# Fitting an antibody to a helical face of a GntR regulator

An isoleucine projects from a helix of the target, a GntR family transcriptional regulator, just where the VH and VL domains of an antibody Fv meet. A short loop lies to one side, and to the other the helix continues through basic and acidic residues.

Target sequence: MQLYIDNRSGAPIYDQIYSQIKDAILSGQVAEGAALPSIRALAKDLRISVITTKRAYDELENEGFIYTLPGKGCFVAERSTELLREENLRKIESHMQEIRRLANACRLTEQELDDMWRLQKEEAE

Starting design: VH: EVQLVQSGAEVKKPGSSVKVSCKASGYTFTSYTLHWVRQAPGQGLEWIGEINRKTGETNYNQKFKDRATLTVDKSTSTAYMELSSLRSEDTAVYYCARLIADTSDPNGLDIWGQGTLVTVSS VL: DIQMTQSPSSVSASVGDRVTITCKASQGILNDLAWYQQKPGKSPKLLIYAGYGLASGVPSRFSDSGSGTDFTLTISSLQPEDFATYFCQQLYDYPLTFGGGTKVEIK

Folding the sequences together gives this model.
């Protein structure tokens, strides 16, 4: 796995590390159970701080892409791309259920919800 | 709004232990690490360690490794710092602080608790 | 451990003066340093991320310079509310060490 830091991109360094590792895992470039470089080794190789590298690894672990074995290092979580997709769909459904709960509490109509969703799409652009 | 609220002041005897709590609140609490820092009277700041609030993973300053224990209770959004085998030189204000979360900015401790005075007297 | 040497330990200055505080790391830390202000009886307040800018709500009279091992905090025109102790902290590698502090006293 090769990582590249683009200082000119404007993106935070830890986001660049996070995104590249995540994409490598999702594409299968890095196998499930494979060891990642140690935080210190990667920080040295990329010429960045240990703290910045750890932030990237912490975010990957928080989202379930990697796990840590104390004293042994960080490893790619044993999850398929389909399982990761299914987990994200479940999260989407959970958020939709909470949206429906709040909408019912406010007595919003289905049309009002549709209008809110359309507005969100326009603001994102 | 993120707030870190710490437990009240404590007076302890040498050889005993103290456990300081740090409760987090607010929507923007997405940081995974809380840091513990102490300040002896009239002295500077000393980093004790950190804990990942989601995984429970810890890093300690070697000076405190054998005496400090950092824990979290995710159900109450509360972190704890326990310091054992207290000595008079452990008299200090103990702070919890958050590493800045979800930002393009570089690293920094952006939210601090109000501090907890621990007095160790014989 | 990375030692942070902060100087001076104290300074007395008048309102309107320019105050300069330095922090020196025992090894290179890139720009991974933060500056904090602490008023008596209060928690530290994040002031500056070195090389990137001011924390939210911090007046423009505060500025920084330096990289690698030598860092400087400058208050261009000291105000009465700037009476405080200032600390640097390196955030490059564990343990995350602080400088000894600089107490700024207003005459």
């Amino acid at each position: 796995m090769q990582l590249y830091i683009d200082n000119r991109s404007g993106a935070p360094i830890y986001d660049q590390i996070y995104s590249q590792i995540k994409d490598a895992i999702l594409s299968g470039q890095v196998a499930e159970g494979a060891a990642l470089p140690s935080i210190r080794a990667l920080a040295k190789d990329l010429r960045i701080s240990v703290i910045t590298t750890k932030r990237a690894y912490d975010e990957l672990e928080n989202e379930g892409f990697i796990y840590t074995l104390p004293g042994k290092g960080c490893f790619v979580a044993e999850r398929s791309t389909e399982l990761l997709r299914e987990e994200n769909l479940r999260k989407i459904e959970s958020h939709m259920q909470e949206i429906r709960r709040l909408a019912n509490a406010c007595r919003l109509t289905e049309q009002e919800l549709d209008d809110m969703w359309r507005l969100q799409k326009e603001e994102a652009e | 709004e993120v707030q870190l609220v710490q437990s009240g002041a404590e007076v302890k005897k040498p050889g005993s232990s103290v456990k300081v709590s740090c409760k987090a609140s607010g929507y923007t609490f997405t940081s995974y690490t809380l840091h513990w820092v102490r300040q002896a009277p009239g002295q500077g700041l000393e980093w004790i360690g950190e804990i990942n609030r989601k995984t429970g993973e810890t890093n300690y300053n070697q000076k405190f490794k054998d005496r400090a224990t950092l824990t979290v209770d995710k159900s109450t959004s509360t972190a704890y710092m326990e310091l054992s085998s207290l000595r008079s030189e452990d008299t200090a204000v103990y702070y919890c602080a958050r590493l800045i979360a979800d930002t393009s900015d570089p690293n920094g401790l952006d939210i601090w608790g109000q501090g907890t005075l621990v007095t160790v007297s014989s | 451990d990375i030692q942070m040497t902060q100087s001076p330990s104290s300074v007395s200055a008048s309102v309107g003066d320019r105050v300069t505080i330095t922090c020196k790391a025992s090894q290179g830390i890139l720009n991974d340093l933060a500056w904090y202000q602490q008023k008596p009886g209060k928690s530290p307040k994040l002031l500056i991320y070195a090389g990137y800018g001011l924390a939210s709500g911090v007046p423009s009279r505060f500025s920084d310079s330096g990289s690698g091992t030598d860092f400087t905090l400058t208050i261009s025109s000291l105000q009465p509310e700037d009476f405080a102790t200032y600390f640097c902290q390196q955030l490059y590698d564990y343990p995350l060490t602080f400088g000894g502090g600089t107490k700024v006293e207003i005459k």

All structures and binding outcomes here are predictions, with no experimental measurements behind them. Numbering runs sequentially along each chain rather than by an antibody scheme, and binder residues are marked VH or VL. Each variant is built on, and compared with, the incumbent, the best design so far.

## The rim of the site

The first variant combines VH S104Y and VL L30W. In the starting design, the serine rests against target P12 and the leucine against target I48. The variant ranks worse. The model finds no reliable placement for it, perhaps because an aromatic ring crowds the rim, though either mutation could be responsible.

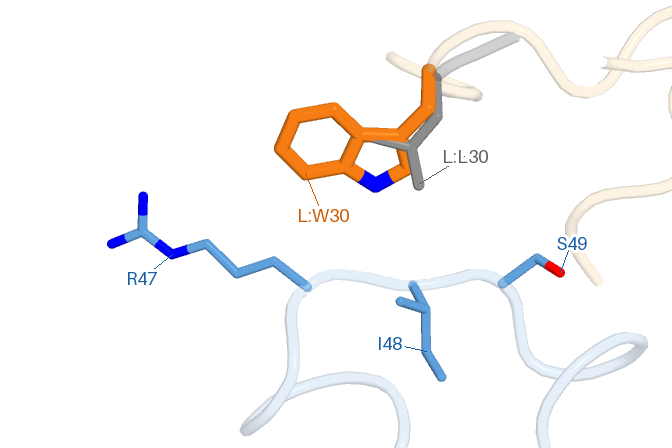
VL L30W is overlaid on the earlier pose near target R47, I48 and S49, with the old side chain gray, the new one orange and target residues blue. The close-ups each come from a single predicted structure, whose polar contacts are dashed; the text goes by what most predictions agree on, which may be fewer bonds.

VH Y32L removes a tyrosine that hydrogen-bonds to target E59 and N62, while VL L30H replaces the leucine beside target I48. Predicted binding is about the same, and the incumbent stays. VH L32 now meets target D58, and VL H30 meets target R47. Elsewhere, the VH D102 backbone gains a hydrogen bond to target R55, and VH N107 loses its packing against target I51. The gains and losses may cancel.

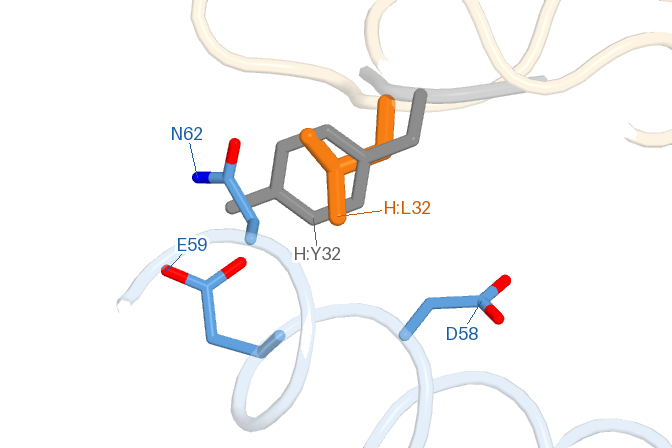
VH Y32L is shown with target D58, E59 and N62.

VL L91M changes a leucine that only grazes target S49 and I51. The ranking hardly moves, and the mutation is not kept. Methionine is just as peripheral, which probably explains the tie, even though VH K54 loses a hydrogen bond to target N62.

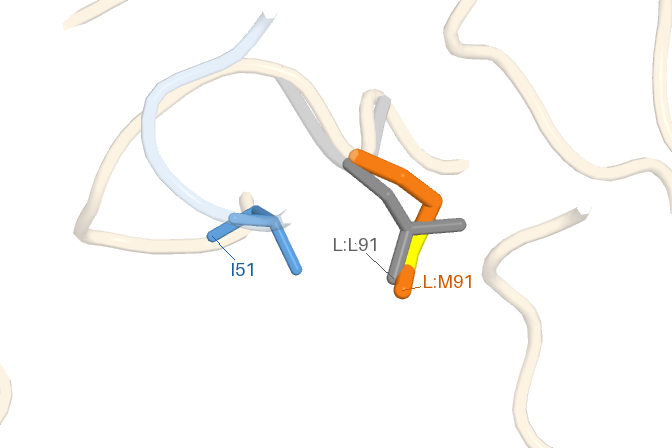
VL L91M is shown beside target I51.

VH S104M and VL L91Y together replace the serine on target P12 and the leucine near target S49 and I51. This variant is less likely to bind, by the model. No dependable pose emerges. Both mutations add bulk, so crowding is plausible, but their effects cannot be separated.

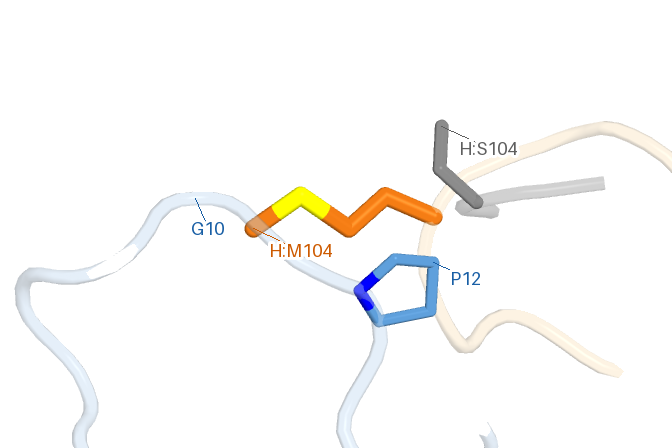
VH S104M appears with target G10 and P12.

## The CDR3 loops along the target helix

VH K54L removes a lysine that hydrogen-bonds to target N62, and VL Y94Q removes a ring lying across target V50, I51 and K54. The pair is predicted to destabilize the complex. With no trustworthy structure to inspect, lost hydrogen bonds and lost aromatic packing both remain possible causes.

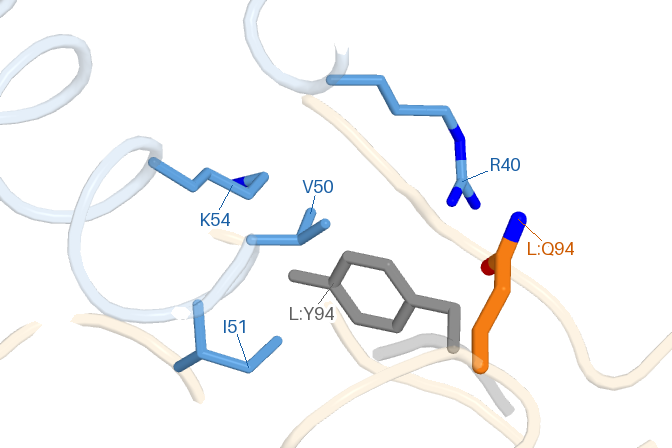
VL Y94Q is overlaid on the earlier pose among target R40, V50, I51 and K54.

VL Y94L alone exchanges that same ring for a branched hydrophobic side chain. It is expected to reduce affinity, and the binder's placement again becomes uncertain. Hydrophobicity alone seems insufficient: tyrosine offers a broad, flat face and a reach that neither leucine nor glutamine reproduces.

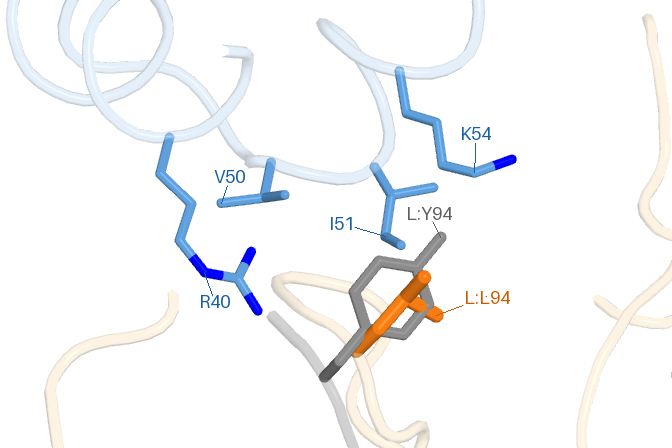
VL Y94L is shown with target R40, V50, I51 and K54.

VH D102N neutralizes an aspartate in marginal contact with target R55. It ranks level with the incumbent and is set aside. The backbones of VH N102 and VH D105 now hydrogen-bond to target R55, so extra modelled bonds need not bring a better ranking.

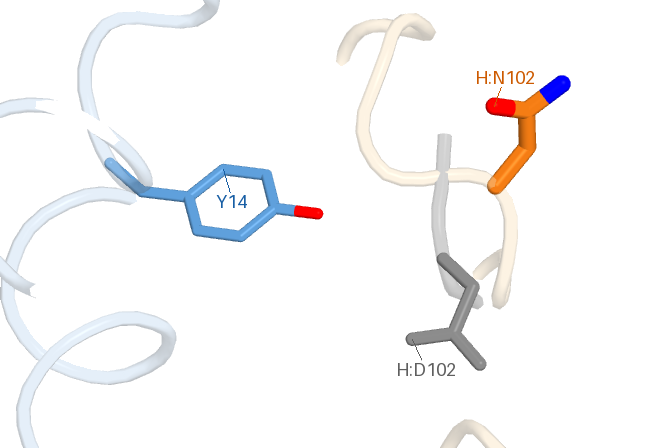
VH D102N is drawn near target Y14.

VH N107F replaces an asparagine that sits against target I51 and hydrogen-bonds to target T52 and R55. The variant ranks worse and has no convincing pose. Phenylalanine might suit the isoleucine, but it is larger and cannot supply the amide's hydrogen bonds, which likely accounts for the loss.

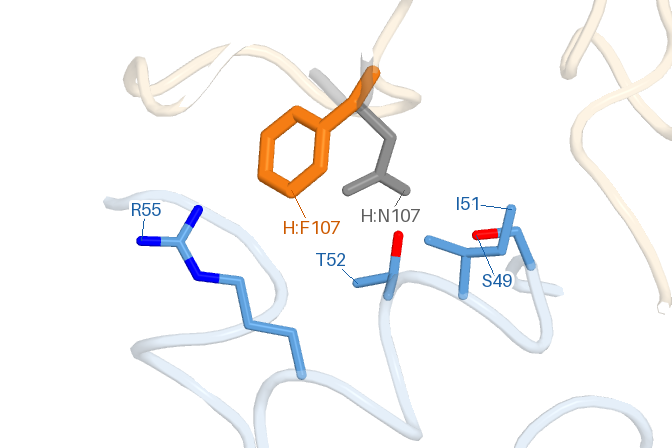
VH N107F appears among target S49, I51, T52 and R55.

VL L30F and VL Y92L alter the leucine on target I48 and a tyrosine that covers target S49 while bonding, backbone to backbone, with target V50. Together they are predicted to destabilize the complex. The new contacts cannot be assigned reliably. The tyrosine ring may help position its backbone, although added bulk at VL position 30 could also explain the result.

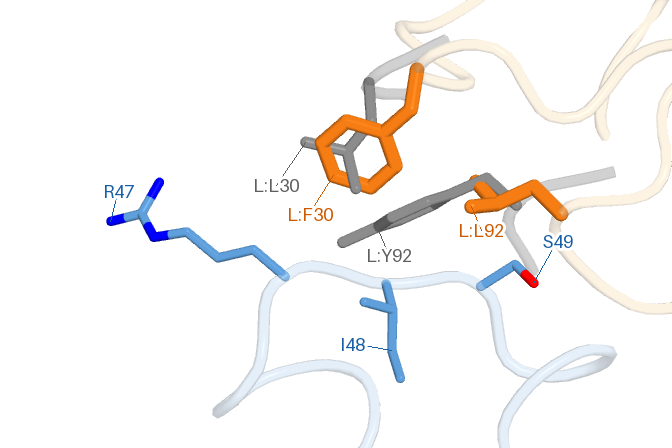
VL Y92L and VL L30F are shown with target R47, I48 and S49.

VL L96Y enlarges a leucine nestled against target I51. The model rates binding as less likely and settles on no clear arrangement. The space beside the isoleucine may be too tight for a ring, or too nonpolar for a hydroxyl. The starting design is still the incumbent.

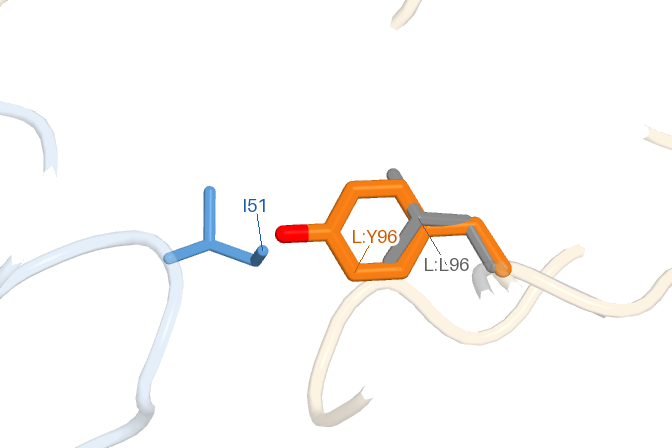
VL L96Y is overlaid on the earlier pose beside target I51.

## CDR-H2 and the far end of the helix

VH E57S changes a glutamate lying near target D58 and E61. The variant ranks far better and becomes the incumbent. Serine hydrogen-bonds to target K54 and D58 and fits against the latter. The likely explanation is that removing a negative charge relieves repulsion, while a small hydroxyl can approach closely enough to bond.

The surrounding contacts also shift. VH K54 trades side-chain contact with target N62 for a salt bridge to target E59, VH T55 reaches target N62, and VL L30 reaches target R47. The VH I100 backbone gives up its hydrogen bond to target R55.

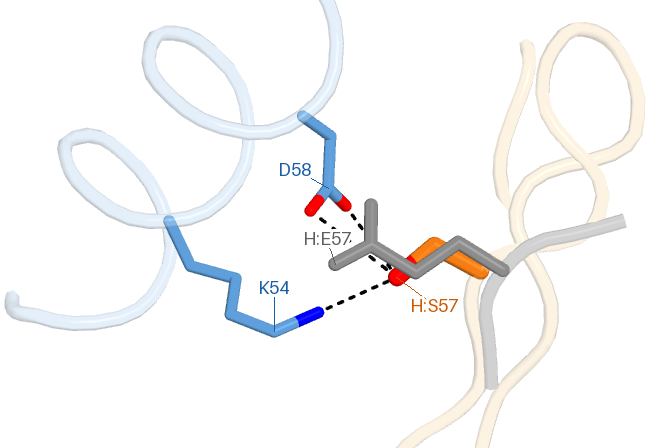
VH E57S is shown with target K54 and D58, with the old binder overlaid on the new pose.

## Around the target loop

VL D32N neutralizes an aspartate that now only brushes target S49, and VL Y52S trims a tyrosine with no consistent target contact. The pair is expected to enhance affinity, and both mutations are carried forward. Asparagine remains marginal and serine finds no steady partner, so the contacts do not explain the gain.

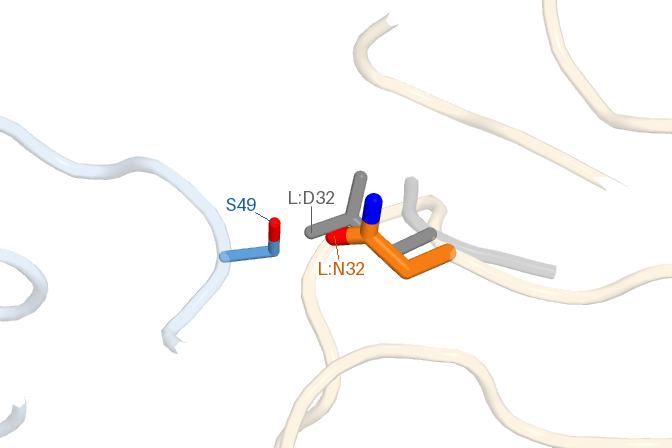
VL D32N is drawn beside target S49.

VH D105E lengthens an aspartate that, in this incumbent, hydrogen-bonds to target S49 and T52. It comes with VL D93Y, which replaces an aspartate salt-bridged to target R40 and touching target V50. The variant ranks worse. It adopts a different pose, with VH E105 lacking a steady partner and VL Y93 against target M1, Q29 and V30. Disrupting either polar anchor could plausibly dislodge the original arrangement.

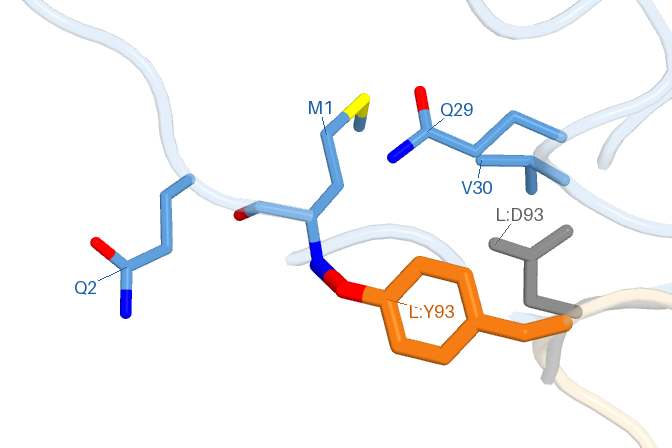
VL D93Y is shown near target M1, Q2, Q29 and V30, with the old binder overlaid on the new pose.

VL L30N and VL Y92E replace the leucine on target R47 and I48 and the tyrosine on target S49 and V50. They are expected to reduce affinity. Asparagine makes no lasting contact, and glutamate retains only a backbone hydrogen bond to target V50. Although VH K54 adds packing against target E59, the loss of nonpolar cover over the loop probably matters more.

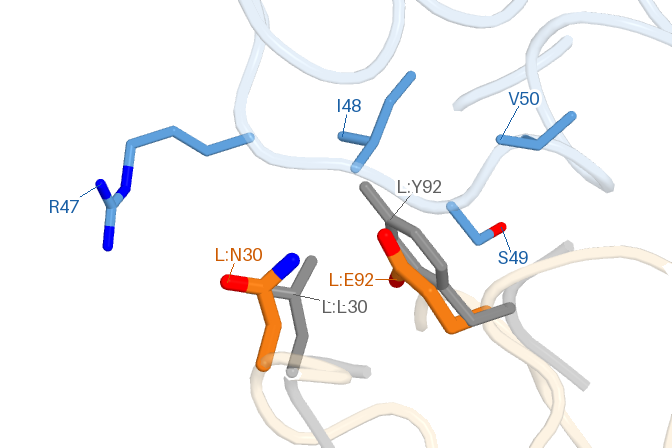
VL Y92E and VL L30N appear with target R47, I48, S49 and V50.

## The VH loops and the target's basic residues

VH L99F enlarges a leucine that now only skims target R55. Predicted stability is essentially unchanged, so leucine stays. The ring makes only glancing contact with target I51 and R55, apparently too little to matter.

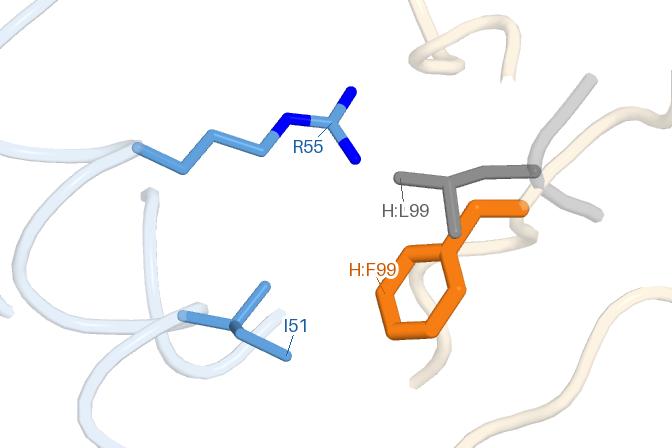
VH L99F is shown with target I51 and R55.

VH R53P replaces an arginine with no persistent target contact, and VH T103K replaces a threonine resting on target Y14. The pair is predicted to stabilize the complex and becomes the incumbent. Neither new residue engages the target steadily, although VH T55 gains packing against target E59. Proline might stiffen CDR-H2 in a useful shape, but the contacts establish neither the cause nor which mutation matters.

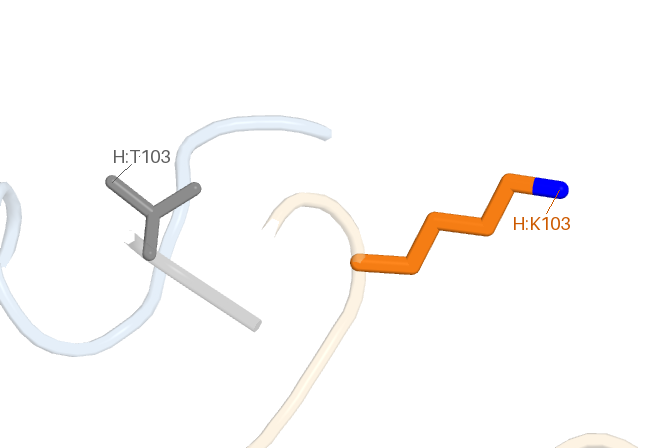
VH T103K is shown with the old binder overlaid on the new pose and no target residue near enough to draw.

VH N59D adds a charge where asparagine scarcely reaches target K54, while VL D93L removes the aspartate paired with target R40 and touching target V50. The variant ranks worse and is dropped. VH D59 and VH E50 form salt bridges to target K54, and VH N52 and VH T55 gain hydrogen bonds to target D58, though VH S57 loses its packing there. VL L93 touches target R40 and V50 but cannot pair with a charge. Both variants lacking VL D93 fall behind, suggesting that its salt bridge matters, although neither tests it alone.

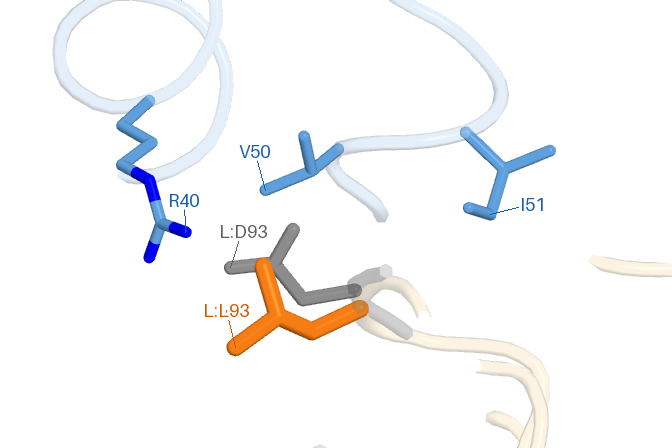
VL D93L is drawn with target R40, V50 and I51.

## The whole interface

The best design overall carries VH R53P, E57S and T103K with VL D32N and Y52S. It ranks far better than the start, and its interface is predicted with confidence.

Final design: VH: EVQLVQSGAEVKKPGSSVKVSCKASGYTFTSYTLHWVRQAPGQGLEWIGEINPKTGSTNYNQKFKDRATLTVDKSTSTAYMELSSLRSEDTAVYYCARLIADKSDPNGLDIWGQGTLVTVSS VL: DIQMTQSPSSVSASVGDRVTITCKASQGILNNLAWYQQKPGKSPKLLIYAGSGLASGVPSRFSDSGSGTDFTLTISSLQPEDFATYFCQQLYDYPLTFGGGTKVEIK

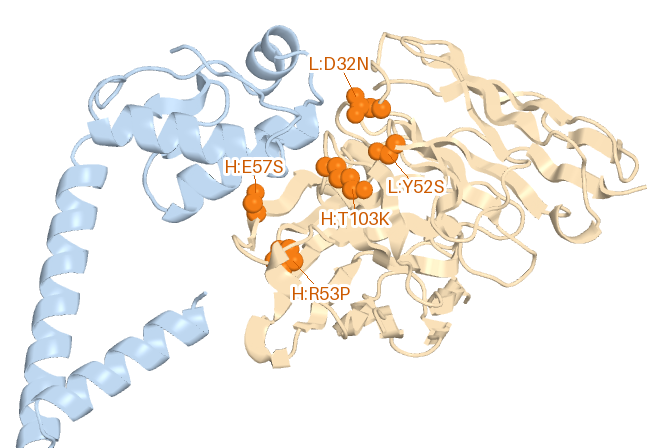
The final complex shows the target in pale blue and the binder in pale orange, with side chains that differ from the start as orange spheres.

The predictions favor closely fitted packing from target R47 to I51. Leucine at VL position 30 and tyrosine at VL position 92 cover the loop, while VL Y94 and VL L96 meet target I51. Single mutations support keeping the ring of VL Y94, the modest size of VL L96 and the small amide of VH N107, although that asparagine is not among the final contacts.

Around this patch, the favored design places short acidic side chains at specific partners: VL D93 at target R40, and VH D105 at target S49 and T52. The evidence for these comes only from paired mutations. Farther along the helix, the clearest predicted preference is for a small, neutral hydrogen-bonding residue at VH position 57, accompanied by VH K54 pairing with target E59 and VH T55 lying against target E59 and N62.

The predictions disfavor a negative charge at VH position 57 facing target D58 and E61, aromatic rings in place of VL L96 or VH N107, and combinations that strip away the loop packing or the aspartate anchors.